The starting design is a helical minibinder of 71 residues, directed at a J domain-containing protein from Bacillariophyta, the diatoms. All structures here are computed, and the effect of each change on binding is likewise calculated rather than measured.

Target sequence: MYLNPTQQQQQQQQQQNAAPPPPRNANPGSPKIQEKYRQSLRNLNAVDDDEDKQQESITALKRNMLVHWALNPPAMTSLKSIDVLISSIHTCFPPAFGVQGHAYFSKWKSIPVTDLRGAGNNMLDEKKLEKSVKKLKFFLHPDKLPRDLDAQQAFMCKMLWDVIADADEEYRSKRDQLDWIR

Starting sequence: SSPSERLADALTAAVERGDLAEARRVLRLYRRWVRSYLRSTGSGVSPATFVLNDDAFYRAYRRYRRALARQ

Predicted structure:
Amino acid sequence: MYLNPTQQQQQQQQQQNAAPPPPRNANPGSPKIQEKYRQSLRNLNAVDDDEDKQQESITALKRNMLVHWALNPPAMTSLKSIDVLISSIHTCFPPAFGVQGHAYFSKWKSIPVTDLRGAGNNMLDEKKLEKSVKKLKFFLHPDKLPRDLDAQQAFMCKMLWDVIADADEEYRSKRDQLDWIR
Amino acid sequence: SSPSERLADALTAAVERGDLAEARRVLRLYRRWVRSYLRSTGSGVSPATFVLNDDAFYRAYRRYRRALARQ
Repeated sequence: MYLNPTQQQQQQQQQQNAAPPPPRNANPGSPKIQEKYRQSLRNLNAVDDDEDKQQESITALKRNMLVHWALNPPAMTSLKSIDVLISSIHTCFPPAFGVQGHAYFSKWKSIPVTDLRGAGNNMLDEKKLEKSVKKLKFFLHPDKLPRDLDAQQAFMCKMLWDVIADADEEYRSKRDQLDWIR
Repeated sequence: SSPSERLADALTAAVERGDLAEARRVLRLYRRWVRSYLRSTGSGVSPATFVLNDDAFYRAYRRYRRALARQ
């Protein structure tokens, strides 16, 4: 049995690289999410130079978050797994990627990947994962965010929320594909 | 080699031959093995979680899913 982080990372990469949209009886995950990220960097690189300076800043921020946090290297065509994203999300909180710091983000206590695993084994603990997703969504919830965030800080929070939600849905879709093993 | 590796190889071979009936038989054998293994170890890990962490078999399973989608 594989109980180390390297095995989890390989597993995540395989899931994210695999699927064209399936027929009904071959359901390899969430095709809409997979397609959303498959071309995400290509679409950002095609953005016209005519954008104003604020939009250029947001486009650059989005690119940096995708490249350095959200997407699997080297292909950059699939999301990292939910456990990897949760355990590394603190690297995206301002100050990061040229975004100014804010005292709110210092309240986040990072969640090491070992907190997402079962005691005595190296396998993902589904209950600990669910709890951590809820904690993170509470922290990023629009009702809880400071009202004095600037445009880049607000965009970052929205993007972090969306990526975590997509990765969580992808994880659940992988679980649904394994119904046959029950 | 481990039972997981043997079953992954068997699944890959069945898929490469286009023998999806044999592929489904391998899946049933793997399920039986996983459930027996988890019971004997008392680990508390769900079968689905086990498969997601079984890299060799999960890779073979993804090949099977792709082949199924082409049908």

The binder gathers around the target's C-terminal end. Its second helix meets target Trp180, Ile181 and Arg182, with Arg31 and Arg35 hydrogen-bonding to the backbone there. Its third helix lays Leu52 against target Tyr171 and Leu178, and Phe50 and Asn53 against Met123 in a target loop. From its fourth helix, Tyr61 touches target Leu178 and Trp180. Each variant is made from the best design so far, the parent.

What happens with p.Tyr30Phe, p.Arg31Ala, p.Leu52Pro and p.Arg59Gln? The modelled interface deteriorates sharply, and no reliable pose emerges. Alanine cannot make Arg31's hydrogen bonds to the target's tail, while proline removes the leucine lying against target Tyr171 and Leu178 and may distort the third helix. Either could account for the loss.

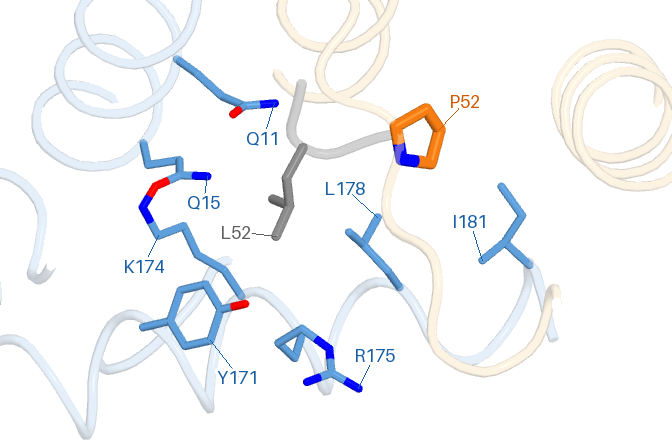
The p.Leu52Pro substitution is laid onto the parent's pose near target Tyr171 and Leu178, with the old side chain gray, the new one orange and target residues blue. Throughout, dashed lines are the polar contacts of just the one model drawn; the text follows the consensus of the predictions, so the two can differ.

How do p.Val45Tyr, p.Leu52Gln, p.Asp55Ser and p.Ala69Met fare? Together they are predicted to be very damaging, leaving the binder's placement uncertain. Glutamine brings a polar amide to Leu52's hydrophobic contact, and tyrosine adds bulk where Val45 meets target Met123. The other two positions had little or no contact to lose.

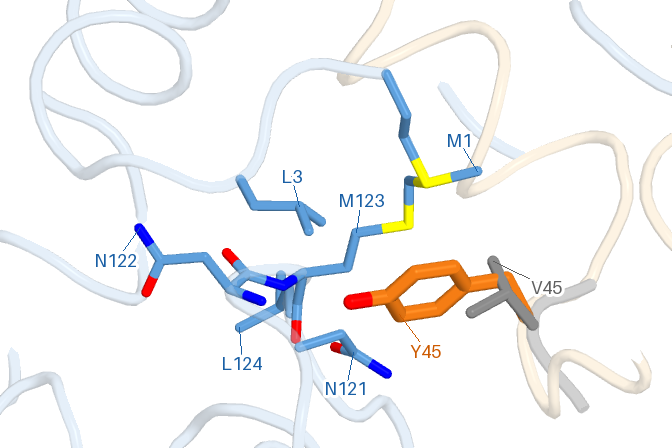
The p.Val45Tyr substitution is laid onto the parent's pose beside target Met123 and Leu124.

What about p.Pro47Glu, p.Leu52Arg, p.Asn53Asp and p.Arg65Lys? This variant is predicted to bind far more weakly, with no dependable pose. Three of the substitutions put charges where neutral residues touched target Ile181, Leu178 and Met123. The cost of shielding those charges from water is a plausible reason.

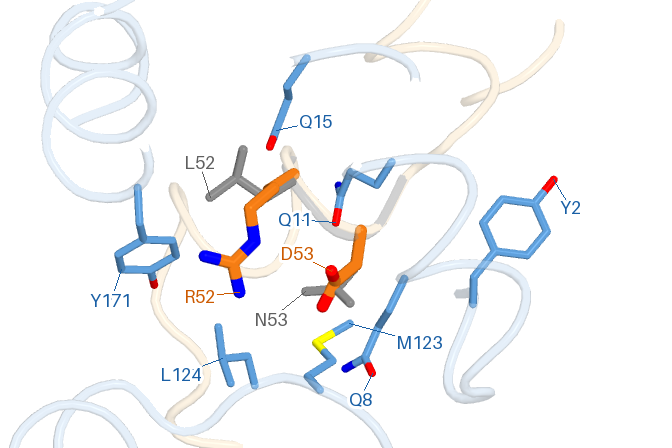
The p.Leu52Arg and p.Asn53Asp substitutions are laid onto the parent's pose near target Met123, Leu124 and Tyr171.

What follows from p.Arg35Lys with p.Leu52Gly? The pair is expected to hurt badly, and the complex cannot be modelled with assurance. Lysine might still reach the backbone of target Arg182, but glycine leaves no side chain against target Tyr171 and Leu178 and favors helices poorly. That makes position 52 the likelier cause.

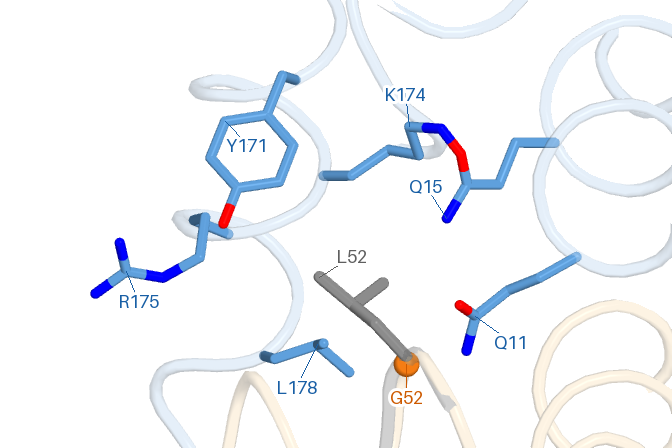
The p.Leu52Gly substitution is laid onto the parent's pose near target Tyr171 and Leu178.

How does the binder respond to p.Asp55Pro and p.Tyr61Phe? They are predicted to be tolerated, with no real gain, so the parent stays. Phenylalanine loses the tyrosine's hydrogen bonds to target Trp180 and the Gln177 backbone, yet still rests against Leu178 and Trp180 in a shifted pose. The ring seems to matter more than the hydroxyl. Position 55 has no lasting contact either way.

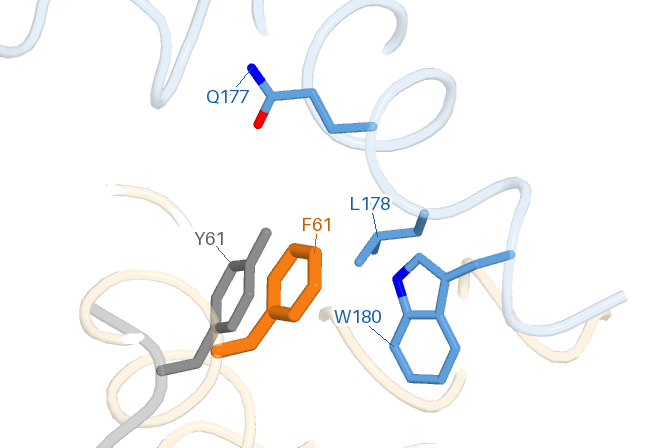
The p.Tyr61Phe substitution is shown with target Gln177, Leu178 and Trp180.

What do p.Arg31Met, p.Pro47Ile, p.Ala48Ile and p.Leu52Phe do? They are expected to reduce affinity greatly, and no convincing pose remains. Methionine gives up Arg31's hydrogen bonds, and three larger side chains may together crowd target Leu178 and Ile181. Extra hydrophobic bulk does not guarantee a fit.

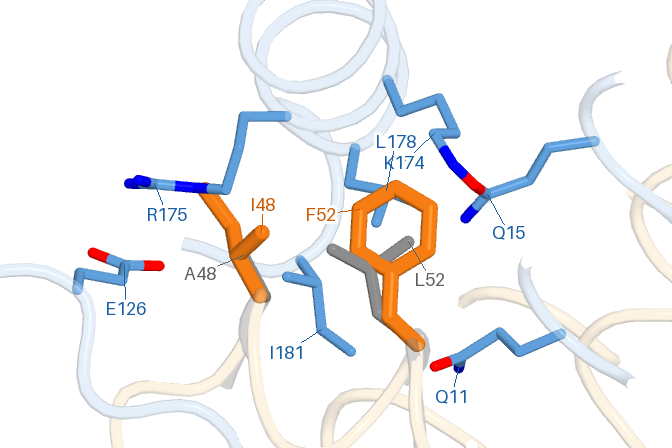
The p.Leu52Phe and p.Ala48Ile substitutions are laid onto the parent's pose near target Leu178 and Ile181.

What comes of p.Asn53Ile with p.Asp55Ser? The modelled interface deteriorates severely, losing any well-defined pose. Asn53 lay against target Met123, whereas Asp55 had no regular partner, so suspicion falls on the isoleucine. A branched, nonpolar side chain may suit that loop poorly, although the serine cannot be cleared.

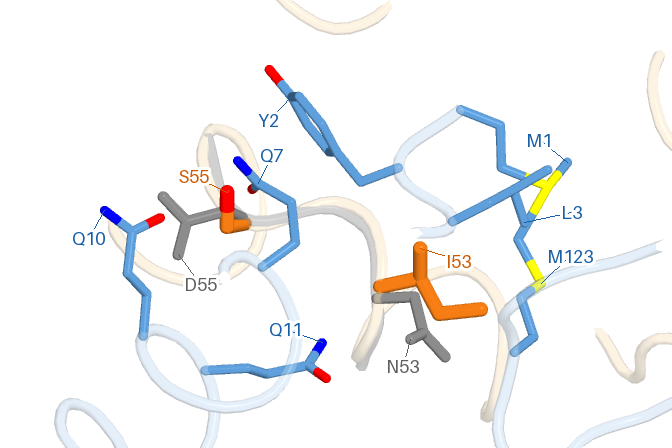
The p.Asn53Ile and p.Asp55Ser substitutions are laid onto the parent's pose near target Met123 and Gln11.

Where do p.Ala48Gln, p.Thr49Met, p.Asp55Glu and p.Tyr58Phe lead? The modelled interface improves, and this variant becomes the parent. As the pose shifts, Met49 trades threonine's hydrogen bond to target Glu126 for contact with Leu124, Glu126 and Tyr171. Gln48 keeps target Leu178 and reaches Arg182, Phe58 keeps Leu178 and adds target Asn27, and Glu55 stays clear. Longer side chains probably cover more surface, though the credit belongs to the group.

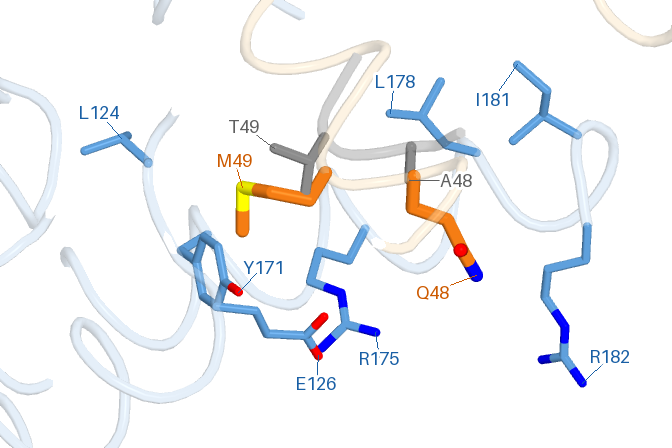
The p.Thr49Met and p.Ala48Gln substitutions are shown with target Leu124, Glu126, Tyr171, Leu178 and Arg182.

What is the effect of p.Leu27Tyr, p.Arg31Gln, p.Gln48Tyr and p.Arg62Leu? Binding is predicted to be much weaker, with no trustworthy pose. Tyrosines at 27 and 48 may be too bulky beside target Trp180 and Leu178, and the shorter, neutral Gln31 may miss the backbone that arginine reached.

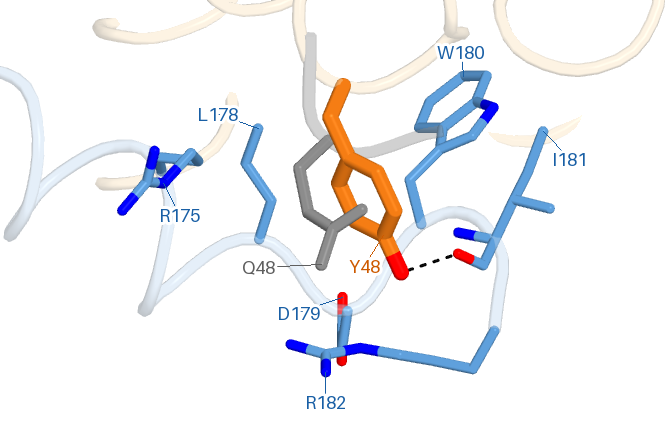
The p.Gln48Tyr substitution is shown near target Leu178, Ile181 and Arg182.

How about p.Asn53Leu with p.Tyr61Pro? These are predicted to be highly damaging, and the binder's position is left unresolved. In this parent, Asn53 hydrogen-bonds to the backbone of target Leu124, which a leucine side chain cannot do. Proline removes the ring from target Leu178 and Trp180 and may kink the fourth helix.

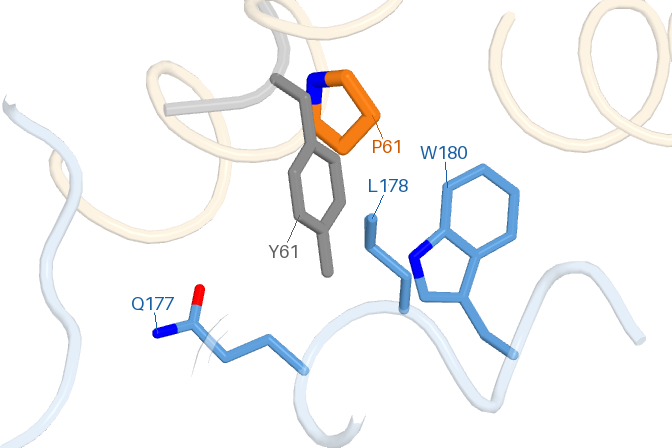
The p.Tyr61Pro substitution is laid onto the parent's pose beside target Gln177, Leu178 and Trp180.

And p.Leu52Val with p.Asn53Lys? They are expected to hurt substantially, giving no credible pose. Leu52 now spans target Tyr171, Lys174, Arg175 and Leu178, and valine may be too short to do so. Lysine replaces a neutral amide with a charge beside target Met123 and Leu124.

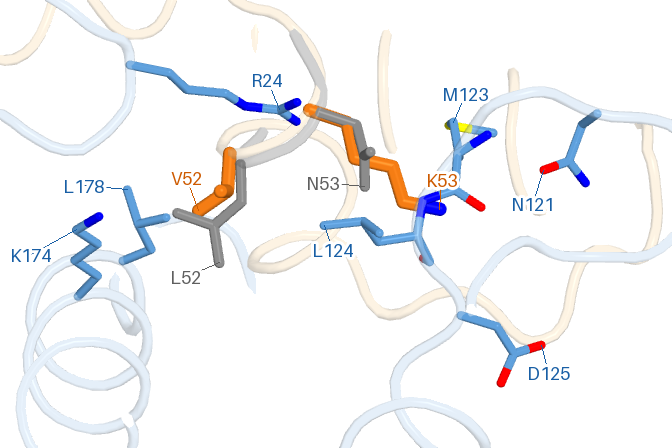
The p.Asn53Lys and p.Leu52Val substitutions are laid onto the parent's pose near target Met123, Leu124, Lys174 and Leu178.

What does p.Arg62Gln do alone? It is expected to enhance affinity and is carried forward. Arg62 touched target Asn27 and Pro28, while glutamine has no persistent contact in the shifted pose. The gain belongs to this substitution, but the contacts do not explain it.

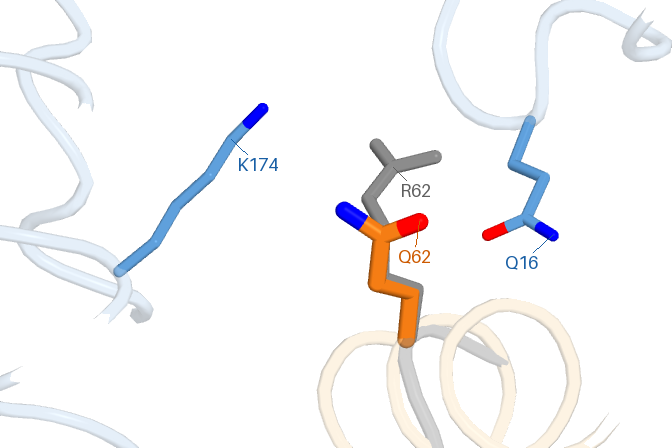
The p.Arg62Gln substitution is shown near target Gln16 and Lys174, with the parent laid onto the new pose.

How do p.Leu27Met and p.Asn53Gln compare? The variant is predicted to bind more tightly and becomes the parent. Met27 meets target Trp180 as leucine did. Gln53 keeps the contact with target Met123 and the hydrogen bond to the Leu124 backbone, and in a shifted pose also nestles against Leu124. A longer amide may suit this loop, although methionine's flexibility could contribute too.

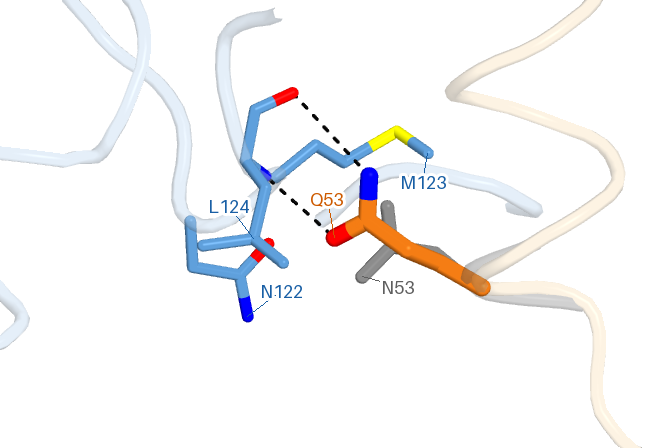
The p.Asn53Gln substitution is shown with target Met123 and Leu124, with the parent laid onto the new pose.

What about p.Arg31Lys by itself? It is predicted to be tolerated, without benefit, and the parent is retained. The pose shifts, and lysine gives up the hydrogen bond to target Ile181 and the packing against Trp180. It still touches Ile181 and bonds to the backbone of Trp180 and Arg182, so a long, positive donor apparently suffices.

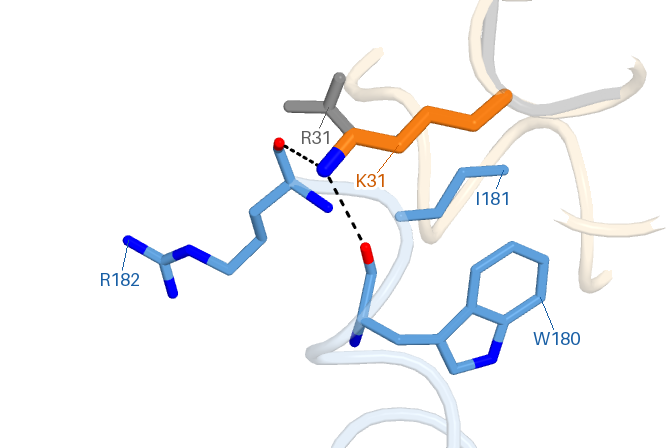
The p.Arg31Lys substitution is shown with target Trp180, Ile181 and Arg182, with the parent laid onto the new pose.

What if p.Arg31Lys comes with p.Val45Ile, p.Val51Ala and p.Ala56Arg? The combination is predicted to be advantageous and is adopted. Lys31 holds the target's Trp180 backbone and touches Ile181, position 45 moves from target Met123 to Asp125, and Arg56 has no regular partner. Ala51 keeps target Leu178 but releases Ile181, as does binder Val34, while Gln48 gains Ile181 and Tyr61 leans on target Gln177. The smaller alanine may let the binder settle differently. Since lysine alone was neutral, the gain probably needs one or more of its companions.

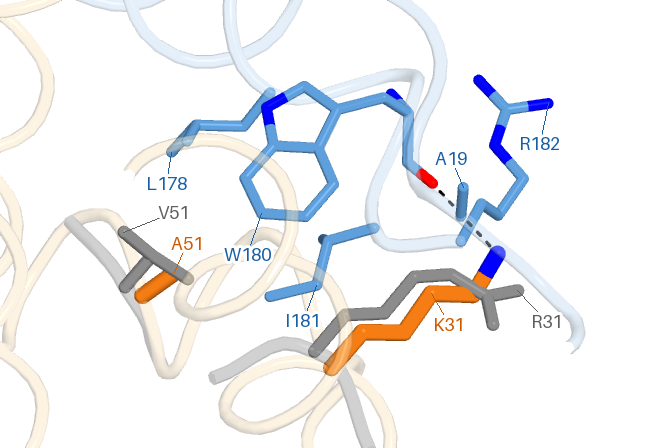
The p.Arg31Lys and p.Val51Ala substitutions are shown with target Leu178, Trp180 and Ile181.

What results from p.Lys31Glu, p.Ser43Phe, p.Leu52Phe and p.Tyr61Asp? They are expected to reduce affinity, and the parent stands. Glu31 loses the hydrogen bond to the target's Trp180 backbone, and Asp61 bonds to Trp180 but loses the ring's packing on Gln177, Leu178 and Trp180. The pose shifts, parting Ile45 from target Asp125 and Met49 from Leu124. These losses seem to outweigh the gains, which include Phe43 against target Asn121 and Met123 and new backbone hydrogen bonds from Arg35 and Arg65. Phe52 keeps all of leucine's partners, so a ring can fit there.

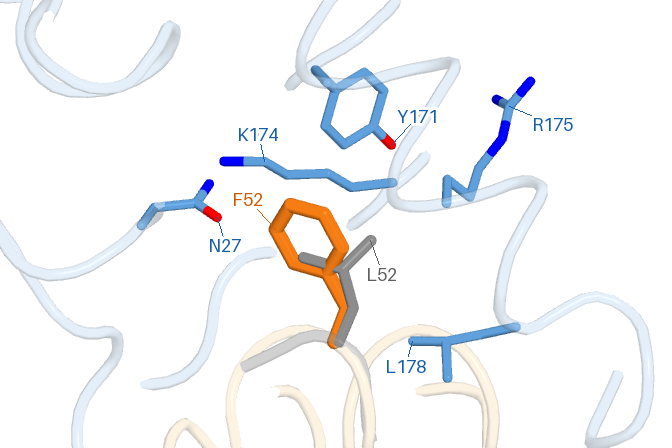
The p.Leu52Phe substitution is shown with target Tyr171, Lys174, Arg175 and Leu178, with the parent laid onto the new pose.

The best design is therefore the one that acquired p.Arg31Lys, p.Val45Ile, p.Val51Ala and p.Ala56Arg. It has a well-defined modelled interface and is predicted to bind far more tightly than the starting design.

Final sequence: SSPSERLADALTAAVERGDLAEARRVMRLYKRWVRSYLRSTGSGISPQMFALQDERFFRAYQRYRRALARQ

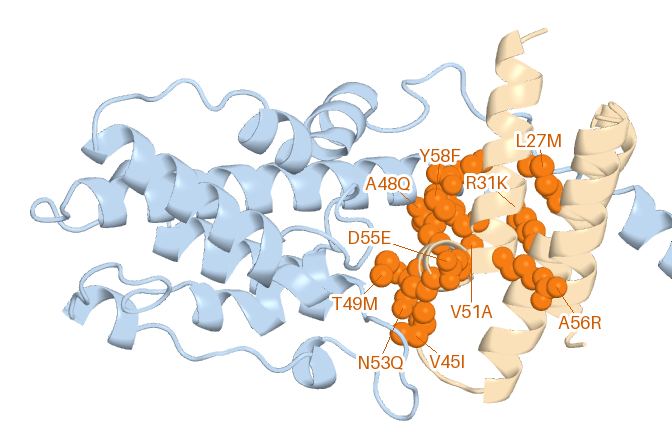
The whole final complex is shown with the target pale blue, the binder pale orange and side chains that differ from the start as orange spheres.

So what does this target want? The predictions favor hydrophobic cover for target Tyr171, Leu178, Trp180 and Ile181, supplied by binder Leu52, an aromatic ring at 61, and Met27, Tyr30, Pro47, Phe57 and Phe58. They favor arginine or lysine at 31 to reach the tail's backbone, with Arg35 alongside, and a neutral amide at 53 to bond to the backbone of target Leu124. Long, flexible Gln48 and Met49 and a small Ala51 belong to favored combinations, and glutamine is preferred to arginine at 62.

The changes to avoid are inferred from combined substitutions. They are replacing Leu52, especially with something small or polar, putting a charged or purely hydrophobic side chain at 53, removing the positive charge at 31, and losing the ring at 61.